The target was a blue (type 1) copper domain-containing protein from Methylocystis.

Target sequence: MKSLLLSRRLSLTIGLAALAASPSALAEPAPTQINIEHYAFGPPELTVKAGEKVSFVNNDQIPHSVVVQAPNGETFRSKEQLDEGEAFNVVFSTAGEAAYFCDLHPGMRGKITVTK

Starting nanobody, numbered sequentially along the chain: EVQLVESGGGLVQAGGSLRLSCAASGFTDFGHDFDWYRQAPGKQRVVVASIFGGNNRAYSNSVKGRFTISRDNAKNTVYLQMNSLKPEDTAVYYCAAFPHMPAPGEEETYWGQGTQVTVSS

The two are predicted to dock like this:
Amino acid sequence: MKSLLLSRRLSLTIGLAALAASPSALAEPAPTQINIEHYAFGPPELTVKAGEKVSFVNNDQIPHSVVVQAPNGETFRSKEQLDEGEAFNVVFSTAGEAAYFCDLHPGMRGKITVTK
Amino acid sequence: EVQLVESGGGLVQAGGSLRLSCAASGFTDFGHDFDWYRQAPGKQRVVVASIFGGNNRAYSNSVKGRFTISRDNAKNTVYLQMNSLKPEDTAVYYCAAFPHMPAPGEEETYWGQGTQVTVSS
């Protein structure tokens, strides 16, 4: 008996437009990026190694902020209003879990797992 | 039931001013943040001003210095004062409300029906 479930599933084909950056023997890897868009961080959870740079980029038209509570108890704060297109960069020295949020919109939050 | 009703739109010459109002009803307290969005013909709806956490305010670069968002809690009304209007400000303006600290199942955004603003050159 053949299934007749022609339910319209919205197939979100993730079109990975691979911007093939030309490799260079001396090129630094691109920083891992967290986008701020539609009142959310994307991705909301991320794993990086200690020493890697994480770049928060505001792609919303209104300002946001980033407050990061690092595993070692340090707090990193962006300026109070990151305007559209502005970035805030953080480097973690200590393995563990970092939590972050927008101080303007506290429902916007995420976490970074920092590995050795 | 939560309802948002915008008013104050209209036709204005470039350089002029308008004040939009968003009358909010059905809230038991004022624990919501409010945005003004606009949608120009053929474009996506975009946020231009936000009032959050009481009276903190933020603006898009396109309106900063010209528009002011405010609220009057006694009247349950949010305002957008629009000064130095330009033809590119022509759009339908929408009020939106959402919880400042959403809990699970309480994440809903409420929208008004919109008010047309037309800025002639």

All structures and binding effects here were computed, and would need experiments to confirm them.

Round 1 changed the binder by H to L at position 100, in CDR3, and predicted binding was impaired. H100 had rested against the target's P106, whereas the leucine variant could not be placed reliably on the target. The flat ring or the polarity of histidine may have supplied something that leucine lacked. The starting design was retained.

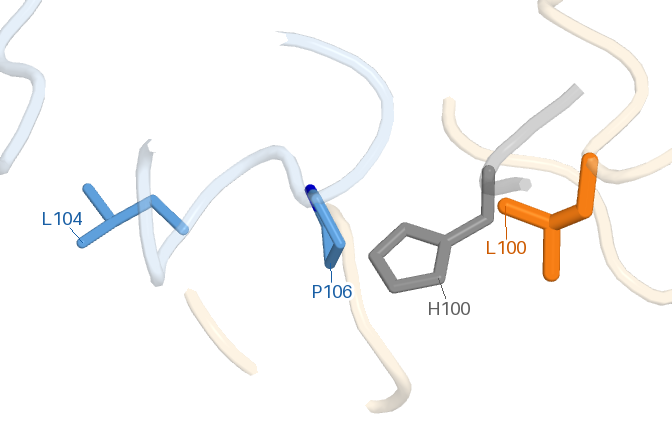
H to L at position 100, laid onto the earlier pose, with the old side chain gray, the new one orange and target residues L104 and P106 blue. Only one of the repeated predictions is pictured each time, with dashes for its possible hydrogen bonds; only those that persist from model to model count as bonds in the text.

Round 2 combined three CDR2 mutations, F to V at position 52, G to Y at position 53 and N to R at position 56, and the predicted call was better. N56 had made no steady contact, but R56 formed a salt bridge with the target's D103, hydrogen-bonded to its backbone and lay against L104. Arginine suits such a site, pairing a charged tip with a long, partly nonpolar stem. V52 only grazed the target's L104 and H105, where F52 had packed, and Y53, like the glycine before it, found no lasting partner. R56 was the likeliest source of the gain, although it was not tested alone. All three mutations were carried forward.

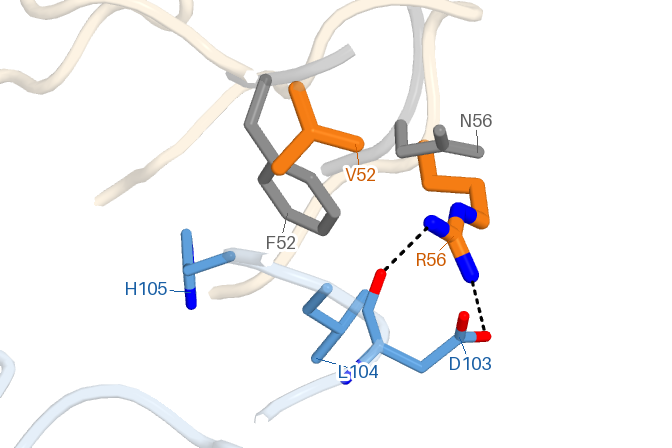
F to V at position 52 and N to R at position 56, with target residues D103, L104 and H105.

The round 3 variant carried H to I at position 100 and P to S at position 102, both in CDR3; modelled affinity fell far below that of the best design so far. H100 and P102 had sat against the target's P106 and G107, respectively, and without them the binding arrangement became uncertain. An aliphatic residue again replaced the histidine, and losing proline may also have loosened the loop. Neither mutation was kept.

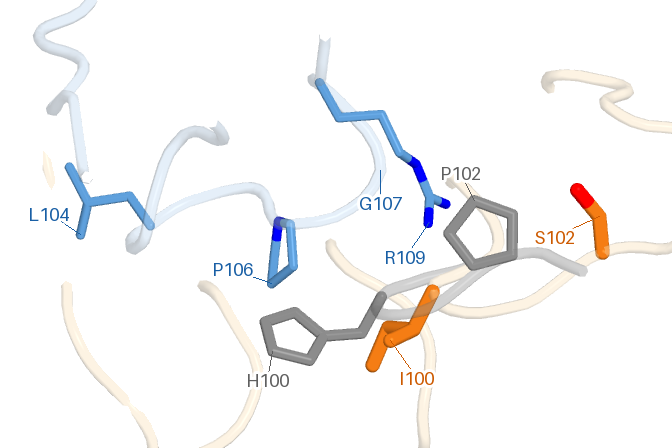
H to I at position 100 and P to S at position 102, laid onto the earlier pose beside target residues L104, P106, G107 and R109.

Round 4 changed A to L at position 58, in CDR2, and predicted binding was enhanced. Alanine had touched the target's I62 and P63, while leucine reached across P63, Q81 and L104. The larger side chain probably filled this mostly nonpolar patch more fully, outweighing the loss of packing between the binder's S50 and the target's I62. L58 was kept.

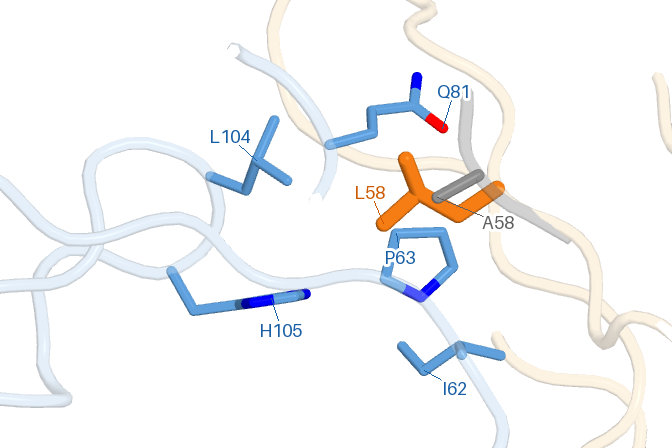
A to L at position 58, with target residues I62, P63, Q81, L104 and H105.

Round 5 paired F to S at position 30, in CDR1, with V to M at position 52, in CDR2, and the computed call was worse. M52 packed against the target's H105, which valine had only brushed, and position 30 had no steady contact in either form. These contacts did not explain the decline, though F30 may have helped shape its own loop. Both mutations were dropped.

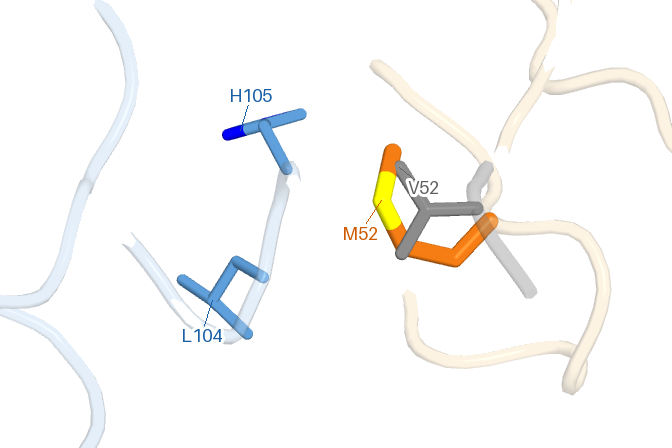
V to M at position 52, with target residues L104 and H105.

The round 6 variant carried E to V at position 106, in CDR3; predicted affinity roughly matched the best design so far. Neither side chain engaged the target steadily, which probably made the charge dispensable. The binder kept E106.

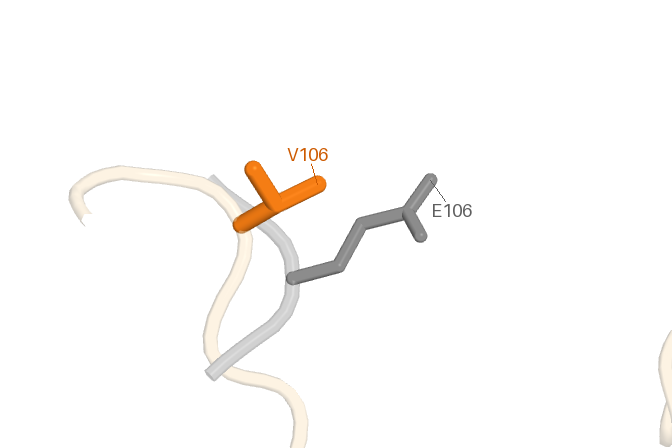
E to V at position 106, with the old binder laid onto the new pose and no target residue close enough to draw.

Round 7 changed D to Y at position 35, in CDR1, and Y to N at position 59, in CDR2, and impairment followed in the prediction. D35 had hydrogen-bonded to the target's Y39. Tyrosine packed against that residue instead, and the binder's F98 lost its own contact with it. Position 59 stayed at the fringe of the interface. Crowding around Y39 was a plausible cause, but the two effects could not be separated, and the pair was discarded.

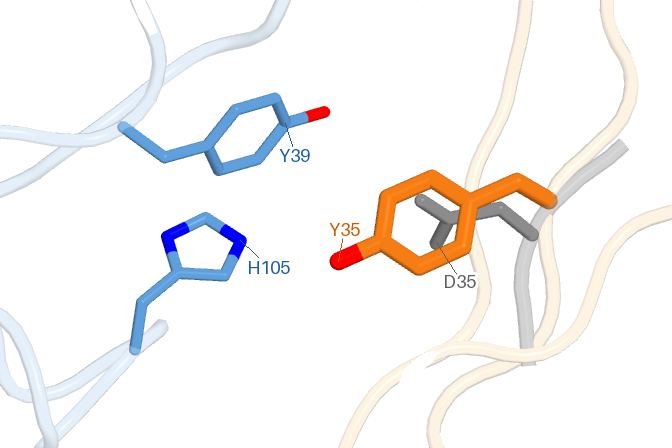
D to Y at position 35, with target residues Y39 and H105.

For round 8, A to D at position 103 in the binder's CDR3, the predicted call was no real difference. Neither residue held a contact with the target, so the new charge presumably had little to act on. Alanine stayed.

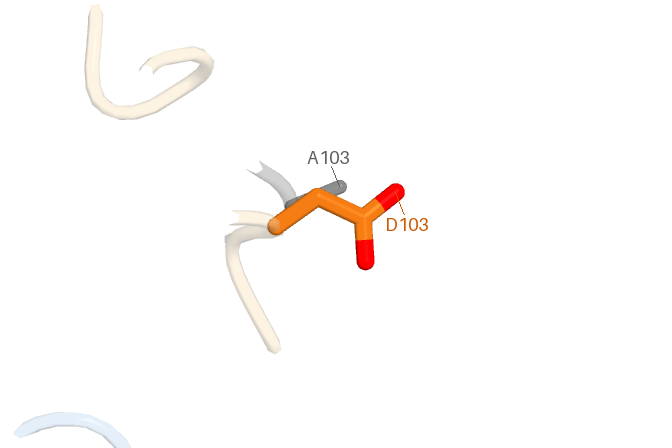
A to D at binder position 103, with the old binder laid onto the new pose and no target residue within drawing range.

The round 9 variant had F to H at position 98, in CDR3; computed affinity was about level with the best design so far. Histidine lay against the target's Y39 as phenylalanine had, suggesting that either flat ring could serve. F98 was retained.

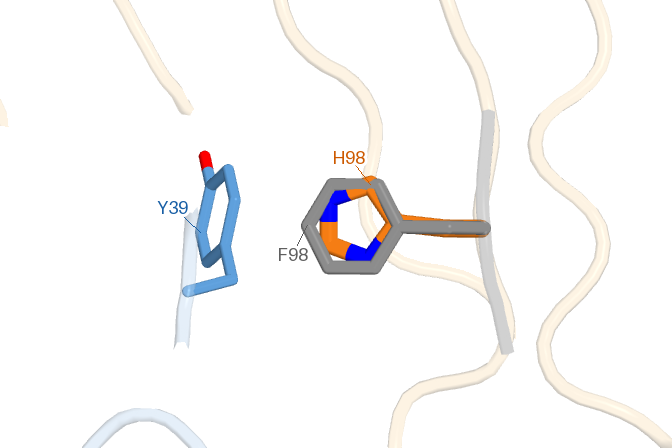
F to H at position 98 beside target residue Y39, with the old binder laid onto the new pose.

Round 10 changed R to K at position 56 and Y to K at position 59, both in CDR2, and predicted binding was severely impaired. In this comparison, R56 formed its salt bridge with the target's E80. Lysine preserved that bridge and the contact with L104 but lost the hydrogen bond to the target's D103 backbone. Charge alone may have been insufficient, since arginine's broad tip can donate hydrogen bonds over a wider span. K59 only skimmed the target's Q61, I62 and P63, as tyrosine had, but could have shared the blame. Neither mutation was kept.

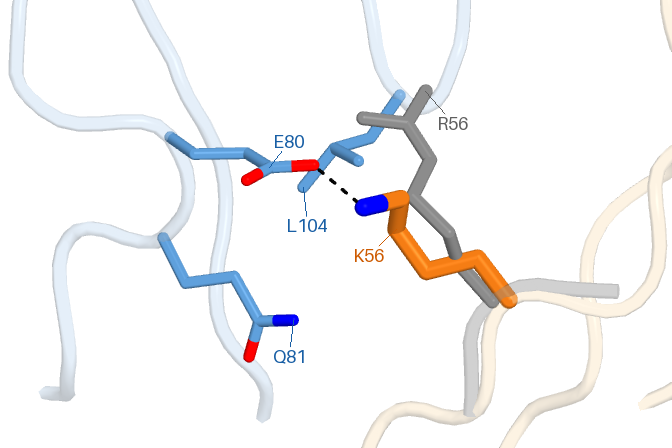
R to K at position 56 near target residues E80, Q81 and L104, with the old binder laid onto the new pose.

For round 11, S to F at position 50 in CDR2, the computed call was far worse. Serine had sat just within reach of the target's Y39 and I62, and the phenylalanine variant had no dependable placement. There was probably too little room for a large ring, and S50 stayed.

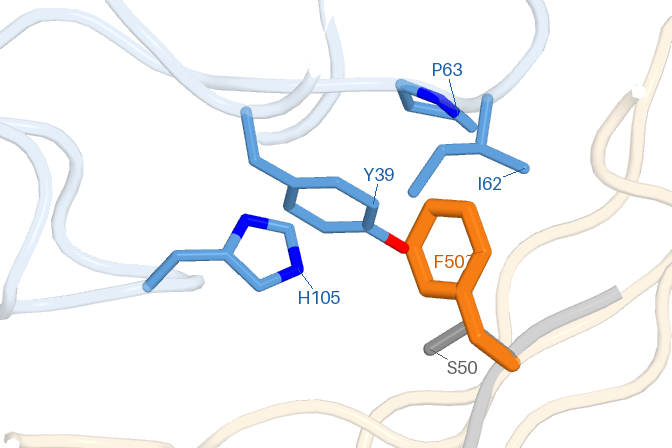
S to F at position 50, laid onto the earlier pose among target residues Y39, I62, P63 and H105.

The round 12 variant combined D to T at position 33, L to E at position 58 and F to L at position 98, one in each CDR; predicted affinity dropped far below the best design so far. D33 had lightly touched the target's H105, L58 had covered P63, Q81 and L104, and F98 had met Y39. The new complex could not be modelled with confidence. Burying a charge at position 58 and removing the ring at position 98 were both plausible costs, though neither was isolated. All three mutations were dropped.

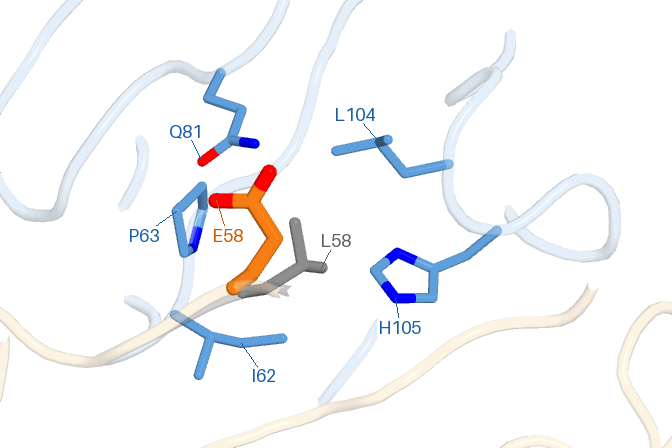
L to E at position 58, laid onto the earlier pose among target residues I62, P63, Q81, L104 and H105.

Round 13 changed L to I at position 58, in CDR2, and H to P at position 100, in CDR3, and a large impairment was predicted. Isoleucine kept leucine's partners and also reached the target's I62. Position 100 traded its packing against the target's P106 for a hydrogen bond between its backbone and that of G107. The earlier losses pointed to removal of H100 as the likelier cause, without clearing I58. The pair was set aside.

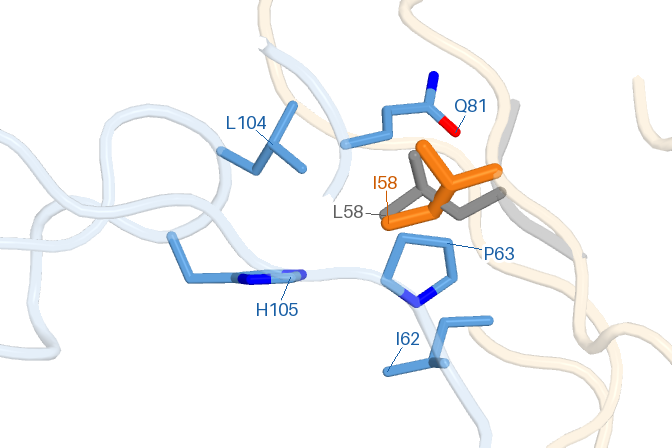
L to I at position 58, with target residues I62, P63, Q81, L104 and H105.

Round 14 paired G to D at position 54, in CDR2, with G to L at position 105, in CDR3, and the predicted call was better. Neither position touched the target steadily before or after, so contacts did not explain the gain. Replacing glycine may have made one or both loops less flexible. Both mutations were carried forward.

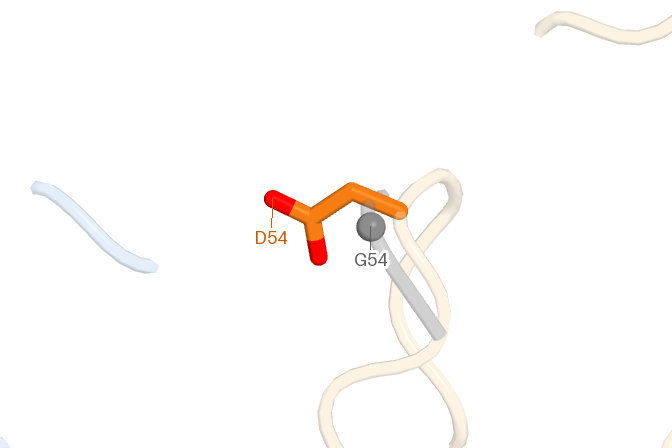
G to D at position 54, with the old binder laid onto the new pose and no target residue near enough to show.

The round 15 variant carried D to P at position 33 in CDR1, R to S at position 56 in CDR2 and T to V at position 109 in CDR3; modelled affinity decreased sharply from the best design so far. Serine lost arginine's salt bridge and hydrogen bond to the target's D103, along with its packing against L104. The faint contacts of positions 33 and 109 also disappeared, the binder shifted, and H100 came away from the target's P106. Losing R56 probably removed an anchor, although proline could also have distorted CDR1. None of the mutations was kept.

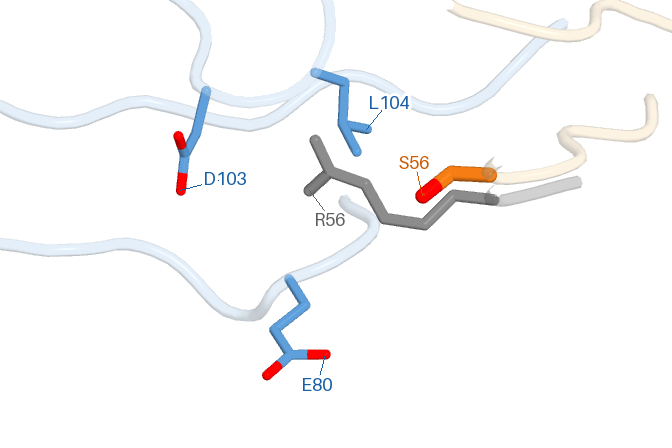
R to S at position 56, with target residues E80, D103 and L104.

Round 16 changed D to K at position 35, in CDR1, and predicted binding was impaired. Lysine still hydrogen-bonded to the target's Y39 and also lay along it, while the binder's S50 regained packing against I62. However, F98 lost its contact with Y39, as in round 7, suggesting that larger residues at position 35 competed with it for space. D35 was retained.

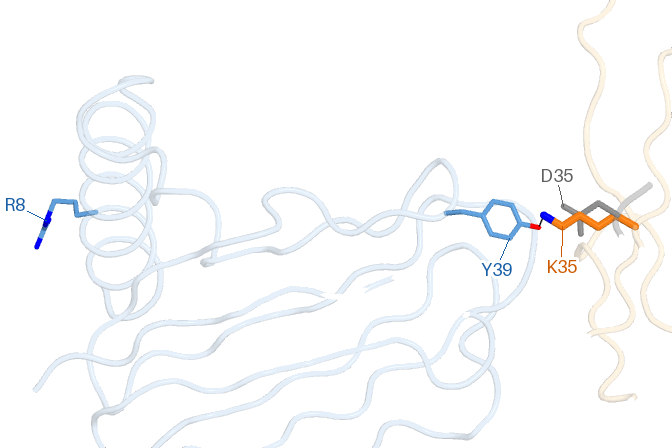
D to K at position 35, with target residues R8 and Y39.

The best design overall came from round 14 and was predicted to bind far better than the start, with a confidently modelled interface. It differed from the start by V52, Y53, D54, R56, L58 and L105.

Final sequence: EVQLVESGGGLVQAGGSLRLSCAASGFTDFGHDFDWYRQAPGKQRVVVASIVYDNRRLYSNSVKGRFTISRDNAKNTVYLQMNSLKPEDTAVYYCAAFPHMPAPLEEETYWGQGTQVTVSS

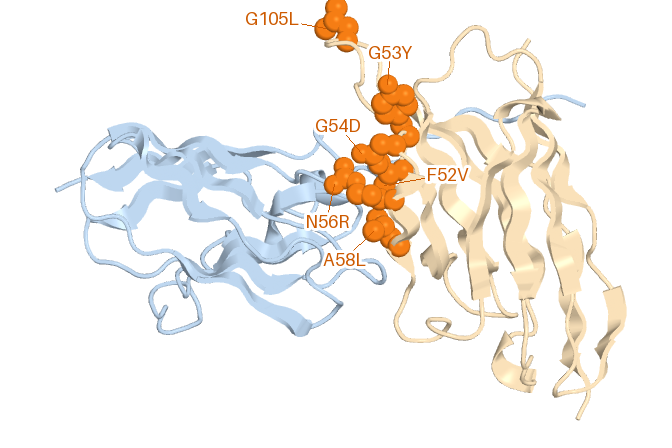
The whole final complex, with the target pale blue, the binder pale orange and the side chains that differ from the start as orange spheres.

Against this loop-built site, the predictions favored arginine at binder position 56, engaging the target's D103 and L104, and leucine at position 58, covering I62, P63, Q81 and L104. The target's Y39 was best served by a short hydrogen-bonding side chain, D35, together with a ring at position 98, either F or H. The binder's H100 and P102 met the target's P106 and G107. Framework contacts were present but untested: V46 and S60 against the target's Q61, V47 against I62, and K64 in a salt bridge with D83.

The predictions argued against larger residues at positions 35 and 50, and against replacing H100 with a nonpolar residue. Variants that shortened R56 or put a charge at position 58 also fared poorly, though always alongside other mutations. Binder positions 103 and 106 tolerated the mutations tried, and the gain from positions 54 and 105 together suggested that loop residues without steady contacts could still improve predicted binding.